The target is an NLPC/P60 domain endopeptidase from an unclassified Caudoviricetes phage: MIIPYHREKFNCAHYAVGRINEIYGANITIEDGQEWQSSFLPYMRKHFKPIKTPIDNCLVVMTNSSGGLHLGIYDRRHVAHNYSERTGGGSVIMSDMGTIRALYKRVRFYAYSKTV

The starting binder is a 125-residue nanobody: QVQLQESGGGLVQAGGSLRLSCTTSGFNFRRYVLSWFRQAPGEEREFVGAIVTYFNYEYYADSVKGRFTISRDNAKNTFYLQMNSLKTEDTAVYYCAAIGLVFAVSRASQSDFYWGQGTQVTVSS

The site combines the target's N-terminal loop (M1 to F10), a helix (H14 to E22), the following loop (G25 to I30) and a patch of strands around V92 and M94. The nanobody reaches it with its three binding loops, CDR1, CDR2 and CDR3. Residues are numbered sequentially along each chain, without an antibody numbering scheme.

Each design is made from the running best, initially the starting binder, and compared with it. All structures and outcomes are computational predictions, not measurements.

## Design 1: Y57E

Y57 in CDR2 lies against target I3, P4, H6, K9 and F10 and hydrogen-bonds to the backbone of P4. Introducing Y57E sharply lowers the predicted affinity. The variant has no reliably modelled binding position. Glutamate probably cannot replace the broad ring surface that this loop rests on, even with the positive charge of target K9 nearby.

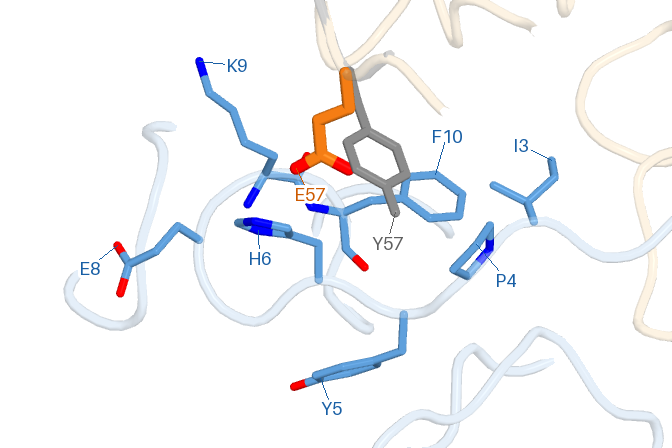
Y57E laid onto the earlier design's pose, with the old side chain gray, the new one orange, and target residues including I3, P4, H6, K9 and F10 blue. Only one of the repeated predictions is pictured each time, with dashes for its possible hydrogen bonds; the text follows the consensus of the predictions, so the two can differ.

## Design 2: Y57D

Y57D puts a shorter acid in place of the same tyrosine on the target's N-terminal loop. The change appears highly detrimental to computed binding. Again the binder cannot be placed with confidence. Both acids remove the ring and bring a charge that is costly to bury, which suggests a need for a large, neutral side chain.

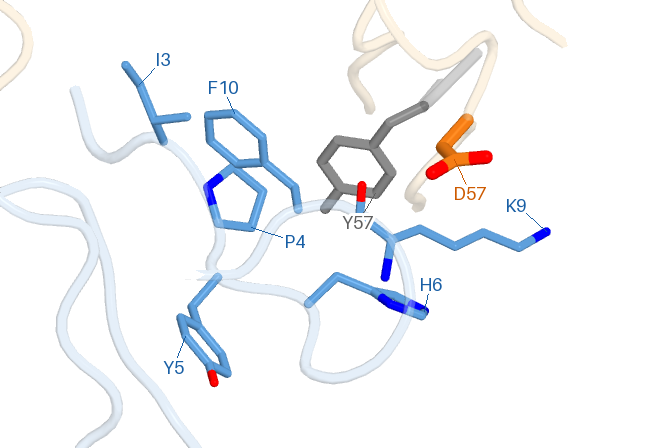
Y57D with target I3, P4, Y5, H6, K9 and F10.

## Design 3: I99R

I99 in CDR3 only grazes target M1. As a variant of the running best, I99R is predicted to be a much weaker binder. No dependable complex emerges, and so slight a contact does not explain the loss. The isoleucine may support the shape of CDR3 in a space unsuited to a long, charged side chain.

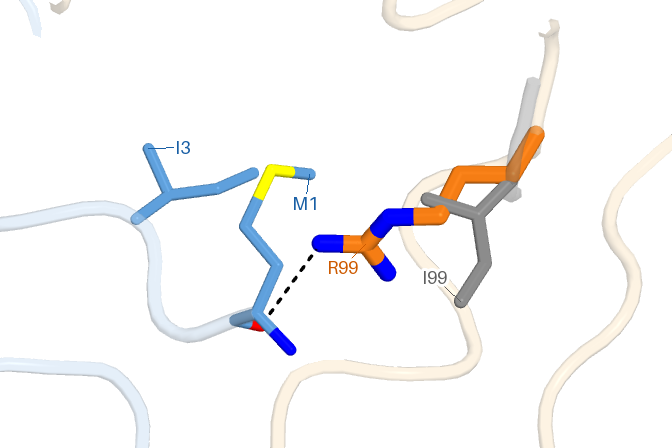
I99R with target M1 and I3.

## Design 4: G100N

G100N adds a side chain to a CDR3 glycine that has only marginal contact with target E22. The predicted binding verdict is strongly unfavorable, and the binding geometry becomes uncertain. Glycine fits tight spaces and allows unusual backbone angles, and either property could matter here.

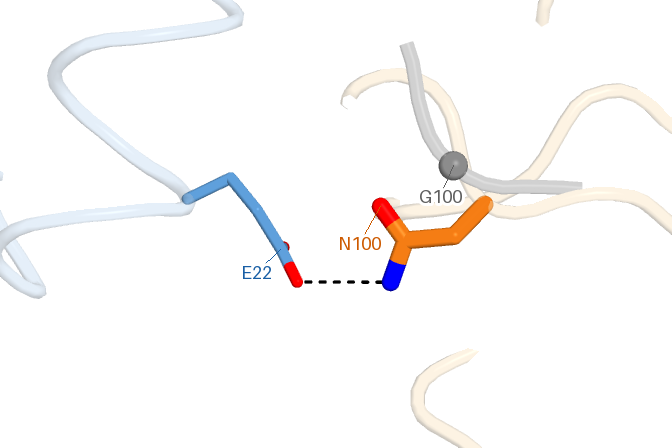
G100N beside target E22.

## Design 5: V33P

V33 in CDR1 rests against target M1. Introducing V33P lowers the expected affinity and leaves no trustworthy model of the complex. Proline restricts the backbone and lacks an amide hydrogen, so it may disturb the binder's local fold.

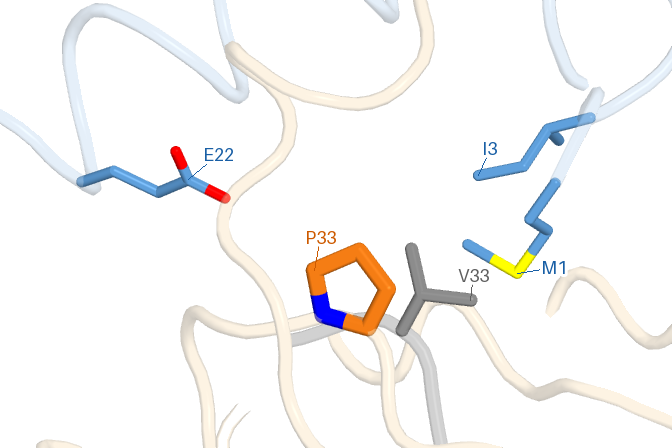
V33P with target M1, I3 and E22.

## Design 6: V52Y+L101I

V52 in CDR2 touches target I3, while L101 in CDR3 sits against target G18 and R19 and hydrogen-bonds through its backbone to target E22. V52Y+L101I appears very damaging to predicted binding. The new contacts cannot be assigned reliably. Tyrosine might crowd the interface, or isoleucine's branch near the backbone might fit the helix poorly, but the two effects cannot be separated.

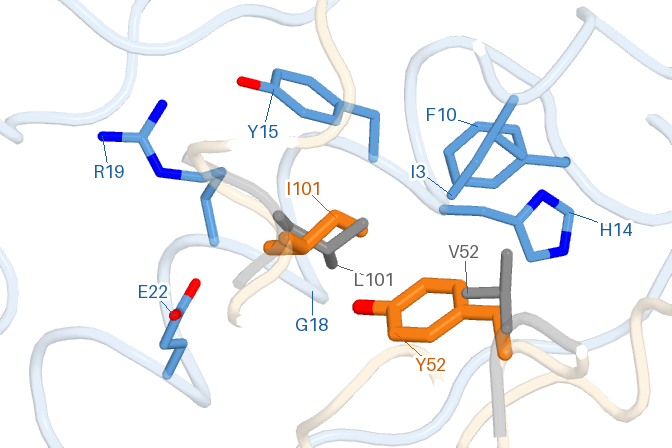
V52Y+L101I with target residues including I3, F10, G18, R19 and E22.

## Design 7: I99L

I99L exchanges the isoleucine that brushes target M1 for its isomer. The variant is a weaker binder in the prediction. L99 still brushes M1, but binder R31 loses its hydrogen bond to target N27, and binder V33 and V52 lose their packing against target M1 and I3, respectively. Since arginine also fares poorly, isoleucine's particular shape may help position the surrounding loops.

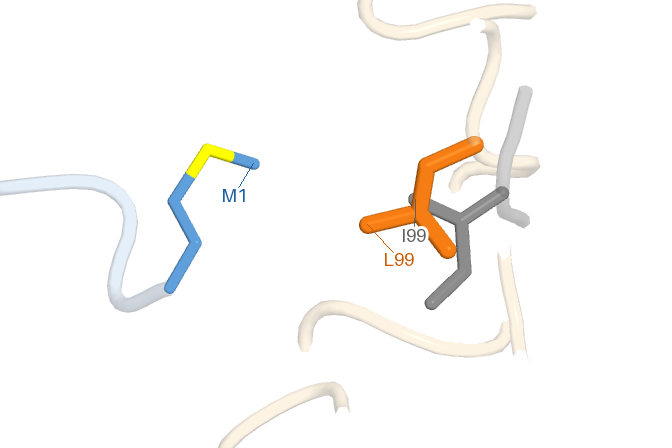
I99L beside target M1.

## Design 8: A104L

A104 in CDR3 presents a methyl group to target V92. For A104L, the computed binding verdict is favorable, and this design becomes the running best.

L104 keeps the contact with V92, and its larger side chain probably covers more of this hydrophobic patch. The gain comes despite losses elsewhere: binder R31 gives up a hydrogen bond to the backbone of target N21, and binder V33 and V52 no longer rest on target M1 and I3.

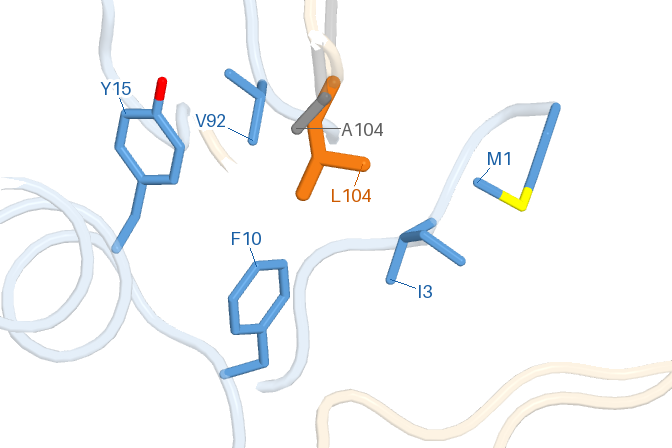
A104L with target M1, I3, F10, Y15 and V92.

## Design 9: F113L

F113, near the end of CDR3, lies against target M1. Introducing F113L greatly reduces the predicted affinity, and no convincing bound arrangement remains. Methionine packs well against aromatic rings, so the smaller leucine may be a poor partner despite being hydrophobic. The ring may also brace CDR3.

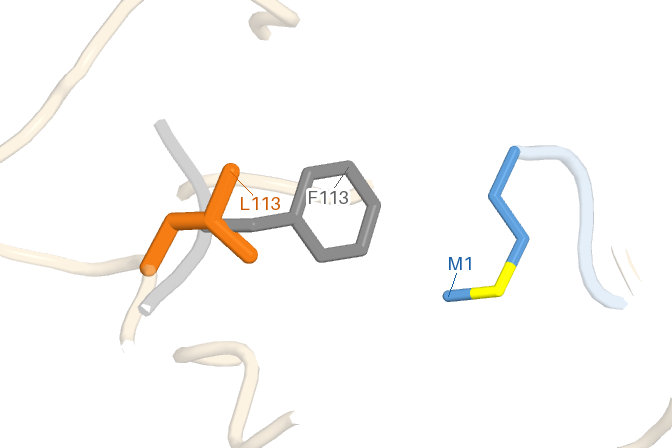
F113L beside target M1.

## Design 10: Y59H

In the running best, Y59 of CDR2 contacts target P4. Y59H appears beneficial to modelled binding and is carried forward with A104L. H59 meets the same proline, so the contacts do not explain the gain. A smaller ring may simply fit this spot more easily.

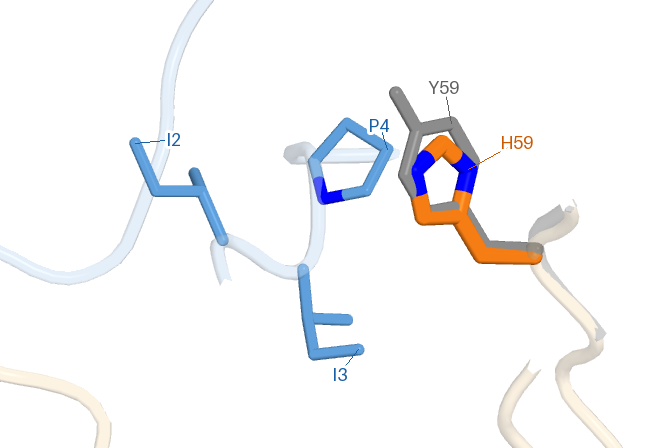
Y59H with target I2, I3 and P4.

## Design 11: V105W

V105 in CDR3 nestles against target A80, V92 and M94. As a variant of the running best, V105W is expected to bind far more weakly. W105 keeps only the contact with M94. The indole is probably too bulky to settle where valine sits, so a larger side chain ends up reaching less of the patch.

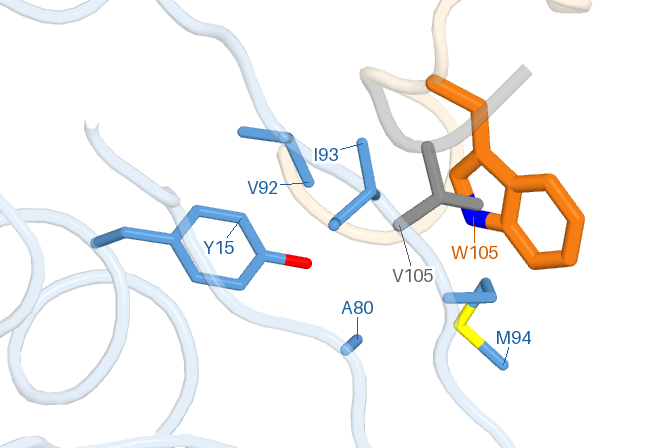
V105W with target Y15, A80, V92, I93 and M94.

## Design 12: T53V+V102R

T53 in CDR2 has no consistent target contact, while V102 in CDR3 leans on target R19 and hydrogen-bonds through its backbone to target E22. For T53V+V102R, the predicted verdict is favorable, and both changes join the running best.

V53 likewise makes no lasting contact, and R102 preserves both interactions of the valine, so the contacts leave the improvement unexplained. Arginine might benefit from the negative charge of E22, or valine might stabilize CDR2. Neither change is tested alone, so neither can take the credit.

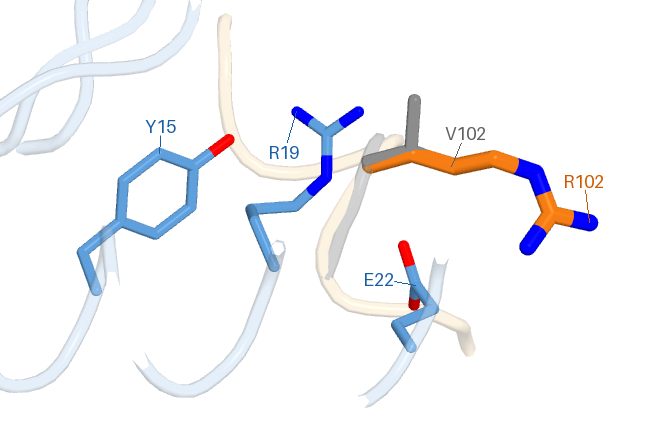
V102R with target Y15, R19 and E22.

## Design 13: Y54A+V105T

Y54 in CDR2 hydrogen-bonds to the backbone of target N27 and I28 and packs against I28, while binder V105 now contacts target V92 and M94. Introducing Y54A+V105T lowers the computed affinity.

A54 has no stable hold on the target, and T105 retains only M94. Binder R31 also loses its packing against target G25 and its hydrogen bonds to target N27 and the G25 backbone. The cost could come from loosening the grip on this loop, from placing a hydroxyl on the hydrophobic strands, or from both.

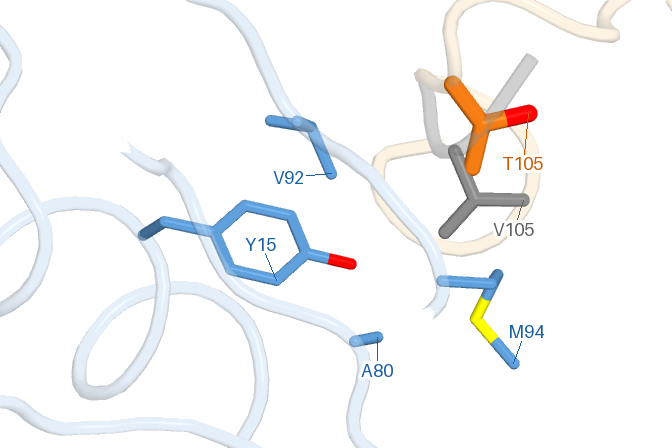
V105T with target Y15, A80, V92 and M94.

## Design 14: S106L

S106 in CDR3 makes only glancing contact with target V92. S106L appears inconsequential for predicted binding, and the running best keeps its serine. L106 finds no steady partner on the target, which probably explains why its added hydrophobic surface brings no clear benefit.

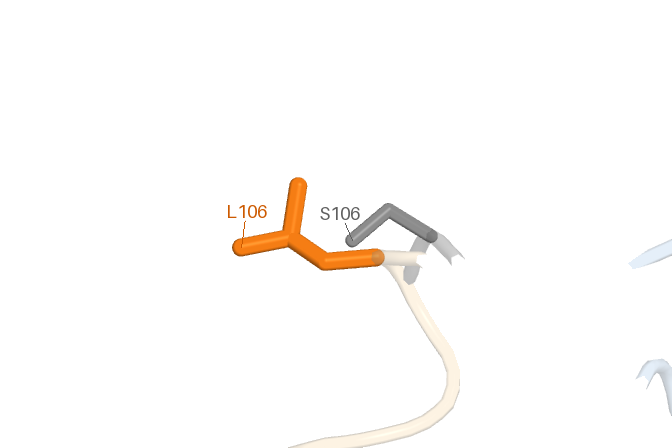
S106L, with no target residue close enough to be drawn.

## Design 15: Y57Q+V105Y

Binder Y57 covers target I3, H6, K9 and F10 and hydrogen-bonds to the P4 backbone, while binder V105 rests on target V92 and M94. The variant Y57Q+V105Y is predicted to be a far weaker binder, with no well-defined placement on the target. Losing the ring at 57 and adding bulk at 105 both echo earlier unfavorable changes, so either or both could be responsible.

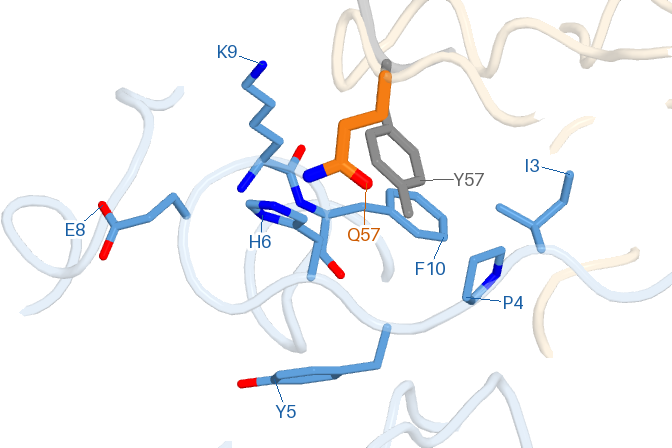
Y57Q laid onto the earlier design's pose, with target residues including I3, P4, H6, K9 and F10.

## Design 16: L101K

Binder L101 lies on the target helix at G18 and R19, with its backbone hydrogen-bonded to target E22. For L101K, the modelled binding verdict is strongly unfavorable. The complex is too uncertain to show new contacts. Because G18 has no side chain, it probably leaves a shallow hollow that suits leucine, whereas lysine would bring a positive charge into it, next to R19.

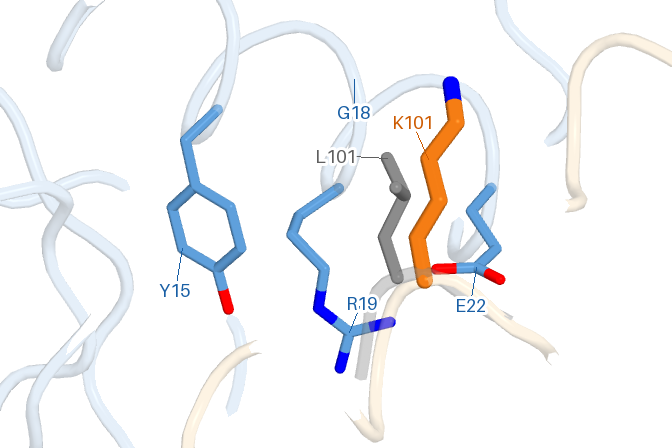
L101K with target Y15, G18, R19 and E22.

## Design 17: R102N

Binder R102 packs against target R19 and makes a backbone hydrogen bond to target E22. Introducing R102N sharply lowers the predicted affinity.

N102 only skims those two residues. Binder R31 and Y54 lose hydrogen bonds to the backbone of target G25 and N27, respectively, and binder F55 loses contact with target F10. New hydrogen bonds, from binder Y54 to target N21 and between the backbones of binder S106 and target V92, do not compensate. Valine and arginine both offer a nonpolar stretch to lay against R19, and the short, polar asparagine probably offers too little.

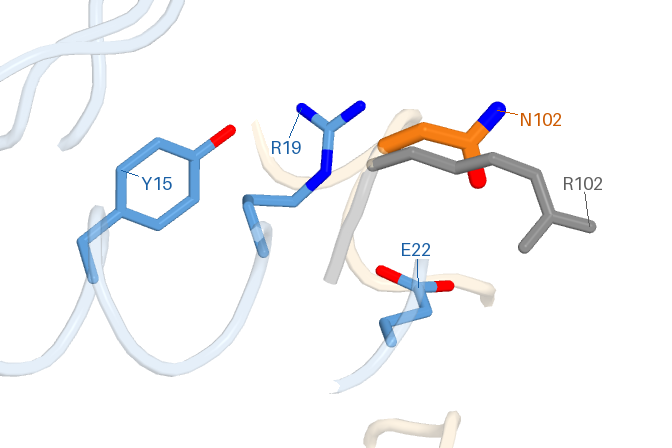
R102N with target Y15, R19 and E22.

## What the target wants from a binder

The overall best is design 12, which carries T53V+Y59H+V102R+A104L. Its interface is confidently modelled, and it is predicted to bind far better than the starting binder.

Its sequence is: QVQLQESGGGLVQAGGSLRLSCTTSGFNFRRYVLSWFRQAPGEEREFVGAIVVYFNYEHYADSVKGRFTISRDNAKNTFYLQMNSLKTEDTAVYYCAAIGLRFLVSRASQSDFYWGQGTQVTVSS

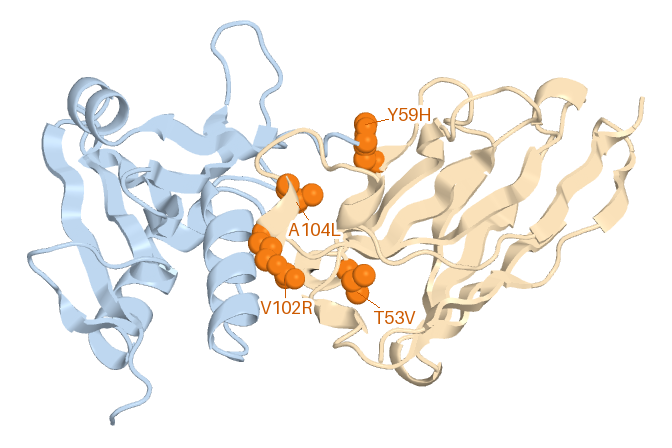
The whole final complex, with the target pale blue, the binder pale orange and the side chains changed by T53V+Y59H+V102R+A104L as orange spheres.

Along the target's N-terminal loop, the predictions favor rings. Binder Y57 supplies broad packing and a hydrogen bond to the target backbone, and histidine is preferred to tyrosine at binder position 59, against target P4. Binder F113 meets target M1, joined in the final complex by framework residues F37 and F47. Binder F55 bridges target F10, H14, G18 and I30, while binder R31 and Y54 hydrogen-bond to the loop after the helix, although none of these three is changed on its own.

On the helix, the predictions favor leucine at binder position 101 and a side chain at 102 that can pack against target R19, with both backbones bonded to target E22. Arginine at 102 does best, as tested together with V53. On the strands, they favor hydrophobic side chains matched to the available room: leucine at binder position 104, touching target I3 and V92, and a compact valine at 105. Leucine at 106 makes little difference.

The predictions argue against an acid at binder position 57, lysine at 101, asparagine at 102, a bulky aromatic at 105 and leucine in place of the ring at 113. They also favor avoiding proline at 33 and keeping binder I99 and G100, which hardly contact the target but may hold CDR3 in the shape it needs.